The starting design is a nanobody (VHH) of 124 residues, set against the chemotaxis protein CheX from Heliomicrobium. All structures and binding outcomes described here come from computation, and none has been measured.

Target sequence: MDVKHIDPFLEALHNVLPMLGFQQITRGKLSVGERFVSGKGVIVLIGTTGDVAGNIAYNLTEEVSKKIASTMMGGMPVDTFDALAQSAVSELVNMLTANAAMTLESRQIKMDISPPTIILGQNSTVTICNSRFLTVEYVVDGMKIDVNFGFNQK

Starting design: QVQLVESGGGLVQAGGSLRLSCAASERTRFIRAMGWFRQAPGKEREFVAAIRWSDGSTDYADSVKGRFTISRDNNKNTISLQMNSLKPEDTAVYYCAASLSILLIYNRALAAHWGQGTQVTVSS

Predicted structure:
Amino acid sequence: MDVKHIDPFLEALHNVLPMLGFQQITRGKLSVGERFVSGKGVIVLIGTTGDVAGNIAYNLTEEVSKKIASTMMGGMPVDTFDALAQSAVSELVNMLTANAAMTLESRQIKMDISPPTIILGQNSTVTICNSRFLTVEYVVDGMKIDVNFGFNQK
Amino acid sequence: QVQLVESGGGLVQAGGSLRLSCAASERTRFIRAMGWFRQAPGKEREFVAAIRWSDGSTDYADSVKGRFTISRDNNKNTISLQMNSLKPEDTAVYYCAASLSILLIYNRALAAHWGQGTQVTVSS
Repeated sequence: MDVKHIDPFLEALHNVLPMLGFQQITRGKLSVGERFVSGKGVIVLIGTTGDVAGNIAYNLTEEVSKKIASTMMGGMPVDTFDALAQSAVSELVNMLTANAAMTLESRQIKMDISPPTIILGQNSTVTICNSRFLTVEYVVDGMKIDVNFGFNQK
Repeated sequence: QVQLVESGGGLVQAGGSLRLSCAASERTRFIRAMGWFRQAPGKEREFVAAIRWSDGSTDYADSVKGRFTISRDNNKNTISLQMNSLKPEDTAVYYCAASLSILLIYNRALAAHWGQGTQVTVSS
């Protein structure tokens, strides 16, 4: 796993989240997984192609997801994680990943992204690659956002 | 890196029409919505209209529904705002915005790029 392919995602958090009023953005724990991501409530999955091909899975609790959805919708209360709230979380994930892809492109590394797919449920199991993947924990004003990088190795 | 350039502003009498255009300097495959905001003197910038690139669906502020129509060009780098039945309260600087998010109507903070603005003045 090349750090040059991961660093743009921390940069994307710093480029995007302050506009929405989030202030403290830190990288937490790194870990390695194999093949499957176990959902904490909400997984948003994006496929990638080009120089950095594979799958990226954002893994969130439902509580964090509701806070994100409310912020994306200008502070609208989110009591139930309904279709609009789900769409709002998918949109933030798309913004972060697209921002990272634009940074990679400026560095001569092409990454195209798919539309996001949202997967709901505690303990959902999502295959993101056929070998090992990197998990990076990001902490945003106390909210944990795990990003799982299942890039193809060849 | 994306530059937005508005055109078509001007002075018009109440009840008249104007058509605004906004051109983006380059194609970016990550822009998902474009739209218009406006700012009258002493007021905050407010949402007017947006159009989604994927399906062409639109959103309008209540104050302009039925009078304004947003559209996109076949070449995908240009949007227009047809403004009919103009009222003095429509007087403002109109800003083009581009966003990586389709939720632009809910939160102007989601605009990634802004134009310099074009003045629209509606006289009574």

Residues are numbered sequentially along each chain, without an antibody numbering scheme. The nanobody sits on a largely helical, methionine-rich face of CheX and holds it with two loops. From CDR1, R29 forms salt bridges with target E105 and D112, F30 lies on a nonpolar patch, and R32 pairs with target E91. From CDR3, S101 and I102 hydrogen-bond to that same glutamate and N107 to the target backbone, while L100, L103, Y106 and L110 rest against methionines and their neighbours.

Each mutant carries one mutation in the binder and is compared with the template, the best design up to that point.

## Mutant 1: I102P

Here I102P lowers predicted binding. In CDR3, I102 lies against target E91 and hydrogen-bonds to it through the backbone. Proline has no amide hydrogen to donate and restricts the loop's shape, and either could explain the loss. The mutant has no reliable pose in which to check this, and the template stands.

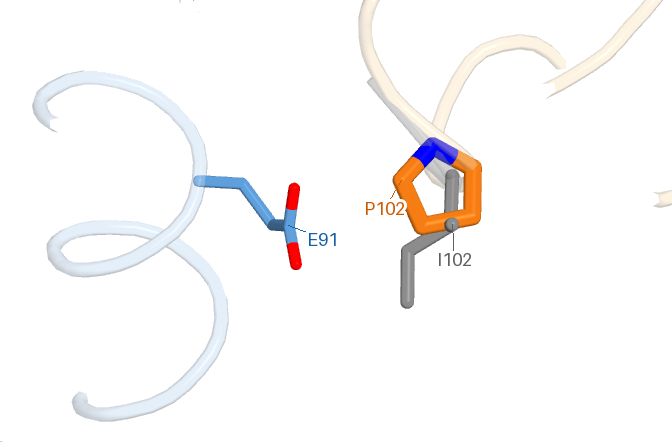
I102P beside target E91, with the old side chain in gray, the new one in orange and the target in blue. In every panel, a dashed line is a polar contact in that particular model; the description keeps to bonds found in a majority of the models.

## Mutant 2: L103A

L103A, compared with the template, is predicted to reduce affinity for the target. This CDR3 leucine nestles against target M72, A88 and E91. The mutant cannot be placed with confidence, but a lone methyl group probably leaves that space underfilled. Leucine stays.

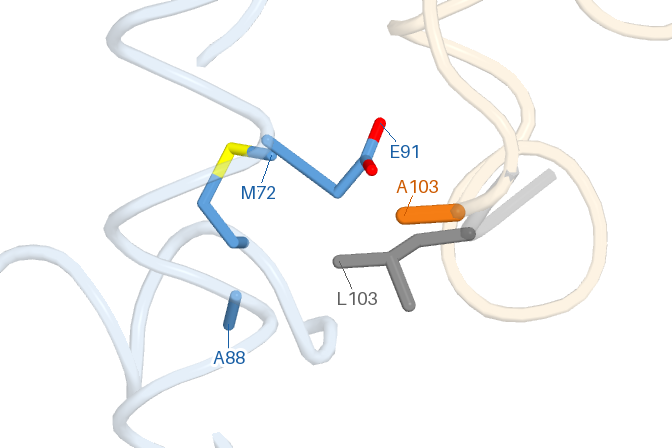
L103A with target M72, A88 and E91.

## Mutant 3: R32G

The verdict on R32G is poorer predicted binding. In CDR1, R32 makes a salt bridge with target E91 and leans on target N94. Glycine can do neither and may also loosen the loop. No dependable pose emerges, and the mutation is dropped.

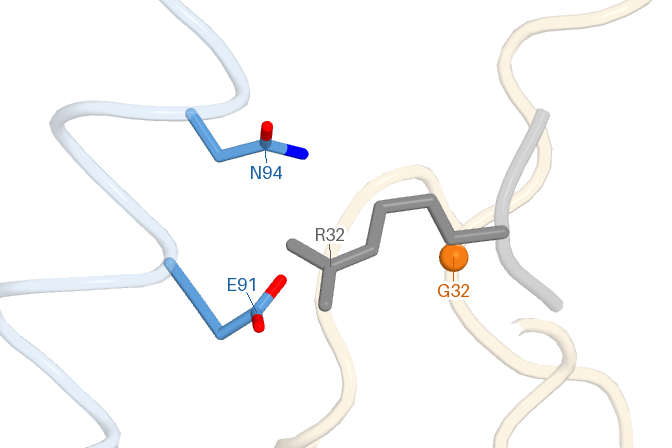
R32G with target E91 and N94.

## Mutant 4: N107Y

With N107Y, the modelled complex seems more loosely bound. N107, in CDR3, hydrogen-bonds to the backbone of target T71 and sits against target G74. The mutant's placement is uncertain, but a tyrosine ring is probably too long to reproduce the bond made by a compact amide. The template is unchanged.

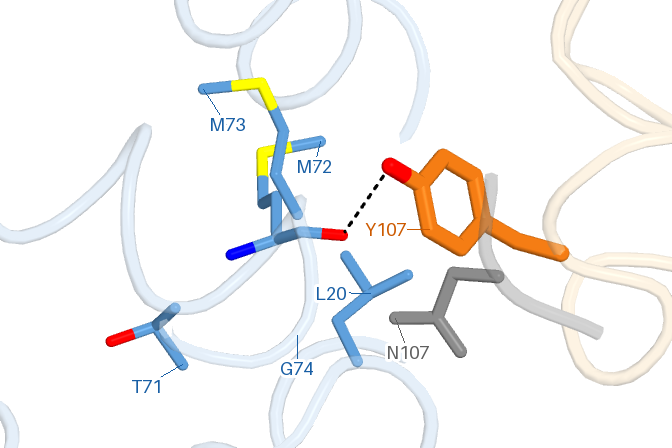
N107Y with target L20, T71, M72, M73 and G74.

## Mutant 5: N107D

Here N107D sharply lowers predicted binding, and no trustworthy pose is found. Aspartate is nearly the shape of asparagine, but it is charged and cannot donate a side-chain hydrogen bond. Read with the tyrosine result, this suggests that the backbone of target T71 needs a short, neutral donor. Asparagine is retained.

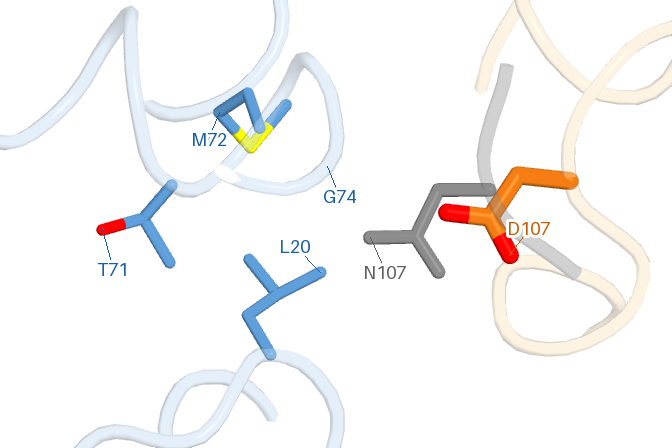
N107D with target L20, T71, M72 and G74.

## Mutant 6: F30L

F30L is predicted to weaken affinity relative to the template. The CDR1 phenylalanine covers target A98, A101, M102 and I113, bridging a helix and a strand. Leucine is also hydrophobic, but its smaller, branched shape may cover this patch less well. The mutant does not settle into a convincing pose and is set aside.

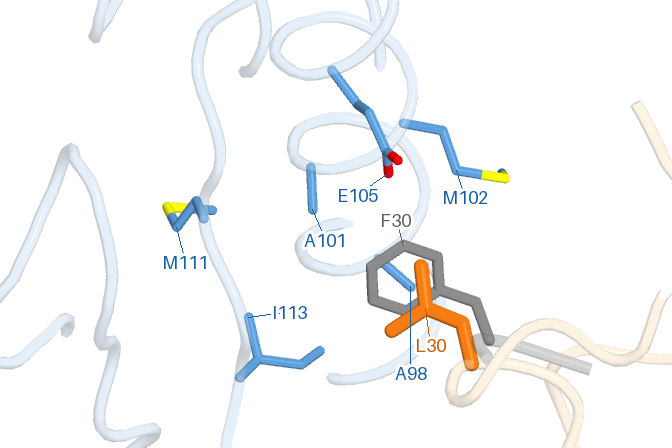
F30L with target A98, A101, M102, E105, M111 and I113.

## Mutant 7: R32D

For R32D, the prediction is much poorer binding. Where arginine offers target E91 a positive partner, aspartate brings a second negative charge. The pose is unresolved, but repulsion on top of a lost salt bridge would explain why this mutant fares worse than glycine. R32 stays.

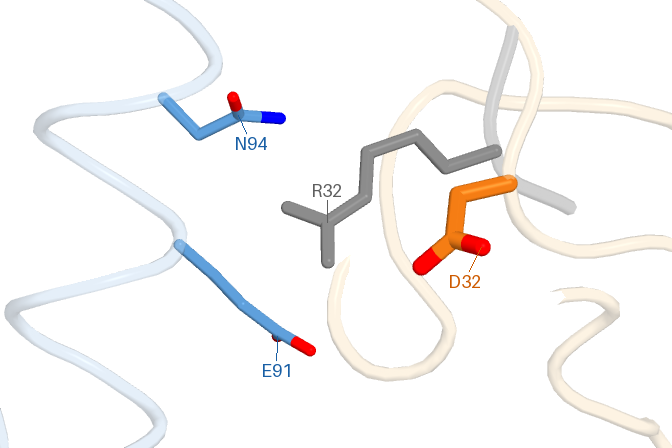
R32D with target E91 and N94.

## Mutant 8: L103F

With L103F, the modelled complex seems more tightly bound. Phenylalanine keeps leucine's contacts with target M72, A88 and E91 and also reaches target M73, L84 and S87. The ring appears to fill a mostly nonpolar pocket that leucine only partly occupies, which fits the earlier loss with alanine. Although binder Y106 gives up its contact with target M76, this mutant becomes the template.

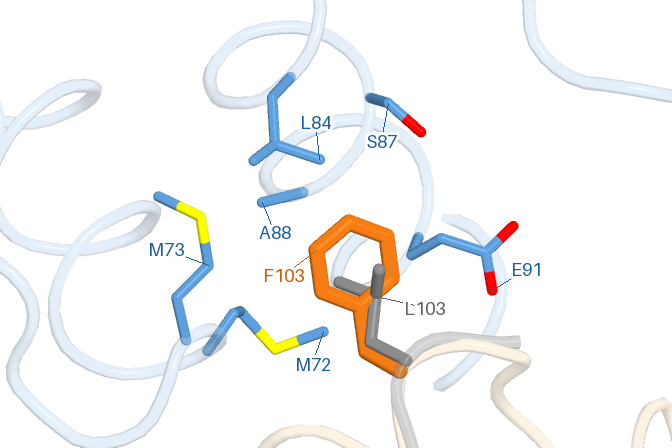
L103F with target M72, M73, L84, S87, A88 and E91.

## Mutant 9: Y106E

Here Y106E greatly lowers predicted binding. In the template, this CDR3 tyrosine rests on target M73, a nonpolar surface well suited to an aromatic ring. Glutamate probably pays a price for shedding water there, with no compensating partner. The mutant has no reliable placement, and tyrosine is kept.

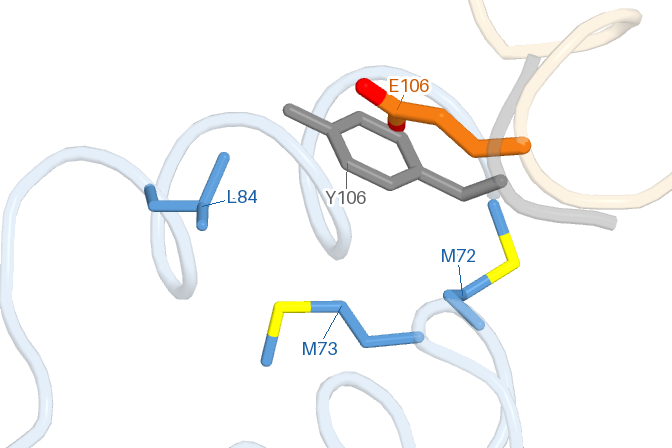
Y106E with target M72, M73 and L84.

## Mutant 10: I105V

I105V, compared with the template, is predicted to enhance affinity for the target. Neither isoleucine nor valine makes a lasting target contact at this CDR3 position, so the contacts do not explain the gain. An effect on loop shape is possible but unproven. V105 joins F103 in the template.

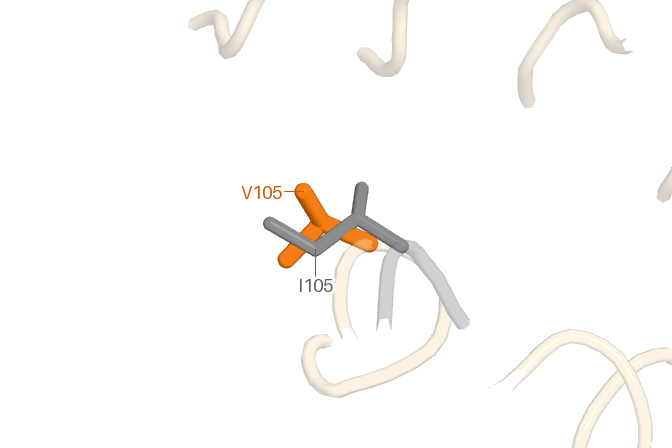
I105V, with no target residue near enough to be drawn.

## Mutant 11: A109V

The verdict on A109V is essentially unchanged predicted binding. This CDR3 alanine only grazes target M19 and L20, and valine does the same. The extra methyl groups seem neither to clash nor to add useful packing, so the template keeps alanine.

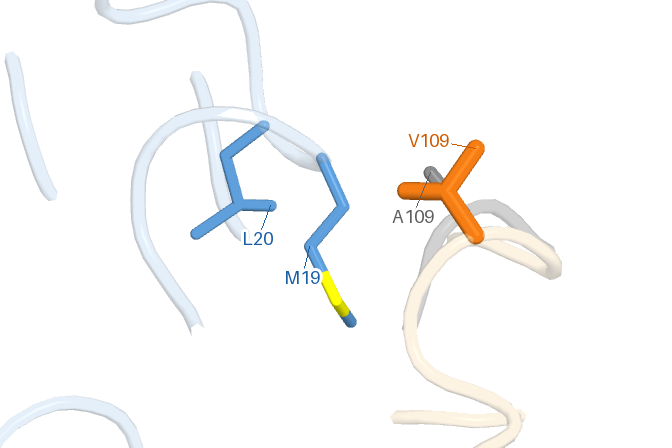
A109V with target M19 and L20.

## Mutant 12: F103Y

With F103Y, the modelled complex seems far more loosely bound. Tyrosine forms hydrogen bonds to target S87 and to the backbone of target L84 and A88. Its ring still meets target M73, A88 and E91, but it no longer packs against M72, L84 or S87. Elsewhere, binder S101 loses its hydrogen bond to target E91, and binder Y106 loses a contact with target L84.

Making room for the hydroxyl probably displaces the ring and its neighbours. New hydrogen bonds need not repay lost packing, since a hydroxyl must give up bonds to water to form them. F103 remains.

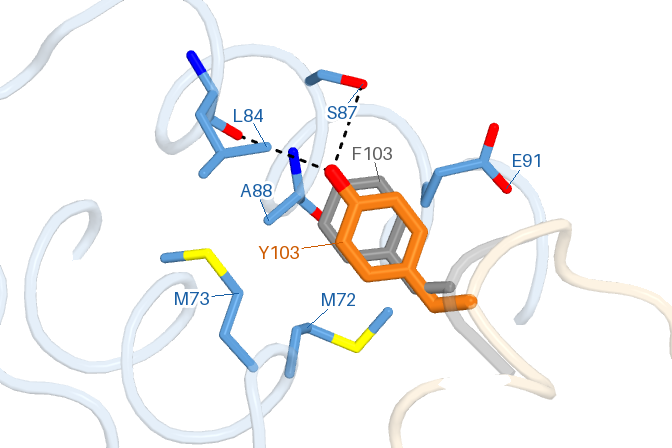
F103Y with target M72, M73, L84, S87, A88 and E91.

## Mutant 13: F30H

Here F30H strongly lowers predicted binding. Histidine holds on to target M102 but loses target A98, A101 and I113. The changes spread: binder R29 loses its hydrogen bond to the backbone of target M111, binder L100 leaves target M102, and binder S101 loses its bond to target E91. A smaller, more polar ring apparently cannot anchor CDR1 on this patch, and the mutation is discarded.

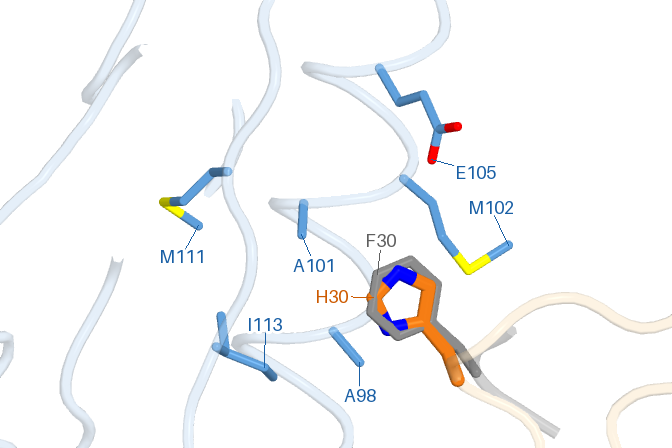
F30H with target A98, A101, M102, E105, M111 and I113.

## Mutant 14: F103S

F103S is predicted to bind the target much more weakly than the template does. Serine is small and polar, so it would probably leave the pocket between target M72, M73, L84 and A88 largely empty, as alanine would. No clear pose is obtained, and phenylalanine stays.

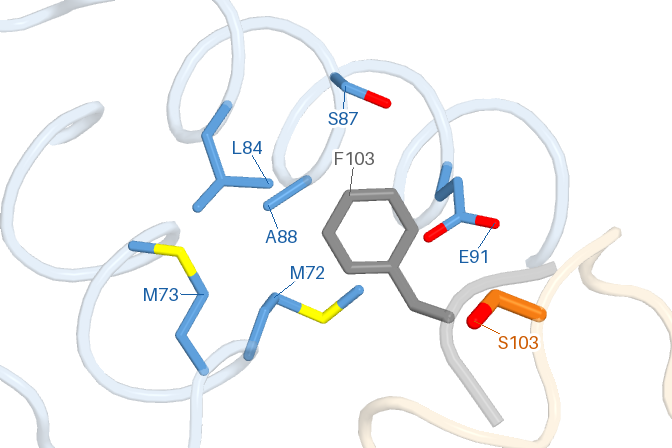
F103S with target M72, M73, L84, S87, A88 and E91.

## Mutant 15: F30I

For F30I, the prediction is far poorer binding. Like histidine, isoleucine keeps only target M102 from the original patch. Binder R29 loses both its bond to the backbone of target M111 and its salt bridge with target D112, and binder L100 parts from target M102. Binder Y106 regains target M76, which evidently does not compensate.

The results with leucine, histidine and isoleucine together suggest that this site needs a side chain that is large, flat and nonpolar all at once. The template keeps F30.

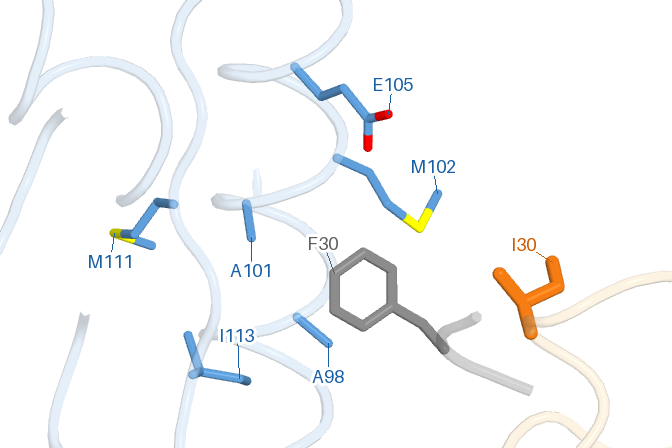
F30I with target A98, A101, M102, E105, M111 and I113.

## Mutant 16: A111W

With A111W, the modelled complex seems much more loosely bound. Binder A111, in CDR3, only brushes target M19. Tryptophan finds no stable target contact, although the neighbouring binder A112 now rests on M19. These small changes do not account for so large a loss, though the bulky ring may disturb the loop. Alanine is retained.

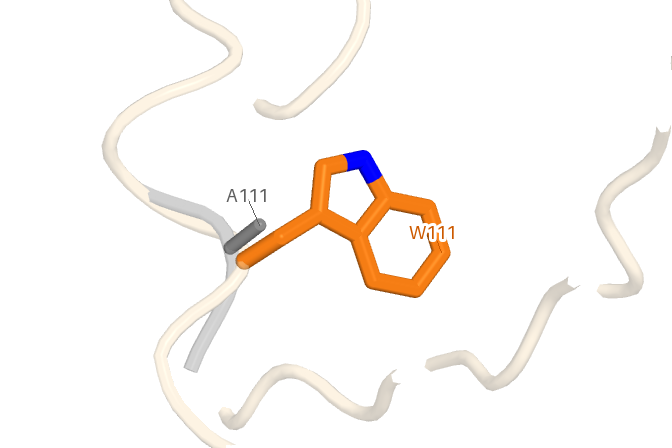
A111W, with no target residue near enough to be drawn.

## Mutant 17: S101T

Here S101T raises predicted binding. In CDR3, serine hydrogen-bonds to target E91 and lies against target M95. Threonine preserves both interactions and also packs against E91. The added methyl group probably tightens the fit without sacrificing the hydroxyl's role. T101 is carried into the template.

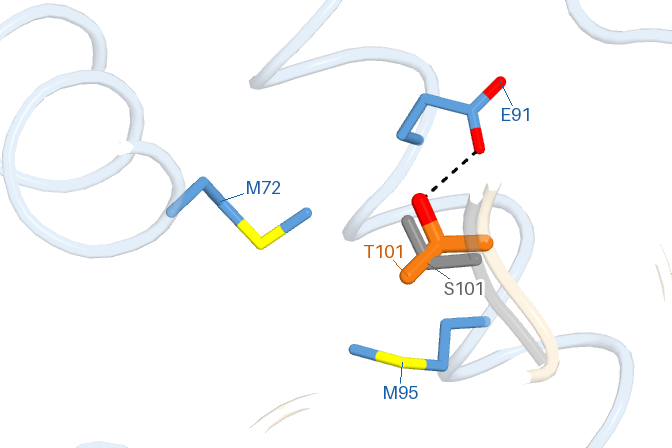
S101T with target M72, E91 and M95.

## Mutant 18: F103L

F103L, compared with the template, is predicted to reduce affinity greatly. The restored leucine touches target M72, A88 and E91, as it did at the start, and gives up target M73, L84 and S87. The ring's wider reach therefore seems to matter even with V105 and T101 present. The template is unchanged.

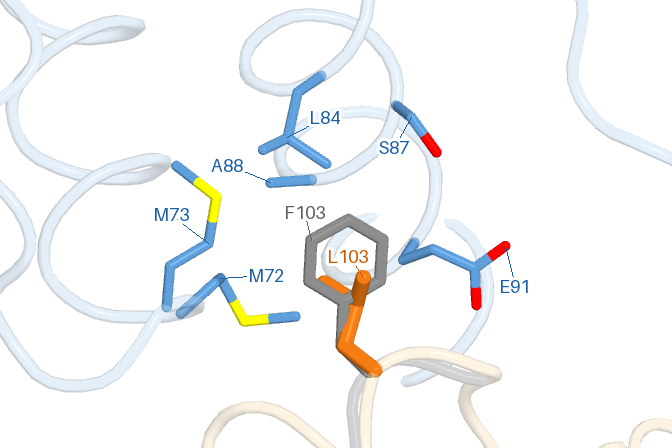
F103L with target M72, M73, L84, S87, A88 and E91.

## The resulting design

The best design is mutant 17, which combines S101T, L103F and I105V, all in CDR3. It is predicted to bind far better than the starting design, and its interface is modelled with confidence.

Final design: QVQLVESGGGLVQAGGSLRLSCAASERTRFIRAMGWFRQAPGKEREFVAAIRWSDGSTDYADSVKGRFTISRDNNKNTISLQMNSLKPEDTAVYYCAASLTIFLVYNRALAAHWGQGTQVTVSS

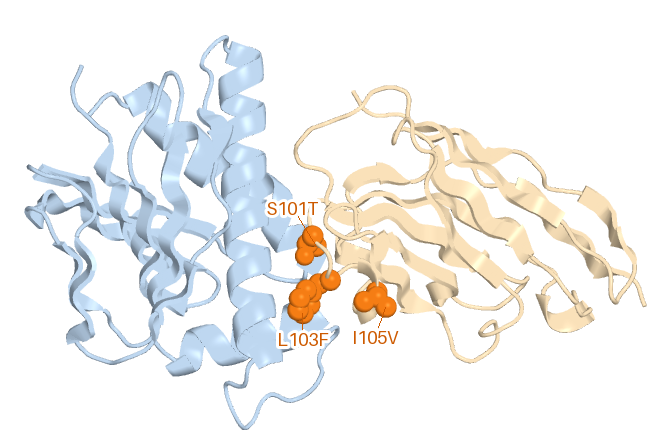
The whole final complex, with the target in pale blue, the binder in pale orange and the side chains that differ from the start as orange spheres.

## What CheX asks of a binder

The predictions favor two phenylalanine anchors. Binder F30 spans target A98, A101, M102 and I113, and binder F103 fills the pocket formed by target M72, M73, L84, S87, A88 and E91. Around them, binder L100, Y106 and L110 cover more of the target's methionines and leucines.

Target E91 is the polar centre of the site. The predictions favor meeting it with a positive charge from binder R32, a hydroxyl from binder T101 and an unsubstituted backbone amide at binder position 102. They also favor the short, neutral amide of binder N107 beside the backbone of target T71. Binder R29 keeps its salt bridges with target E105 and D112, although no mutant tests it directly. Among positions with little target contact, valine is preferred to isoleucine at binder 105, and alanine and valine serve equally at binder 109.

In these predictions, the changes to avoid are smaller or more polar side chains at either anchor, including tyrosine at 103, and negative charges at binder 32, 106 or 107. Glycine at 32, proline at 102 and bulky rings at 107 or 111 are also disfavored.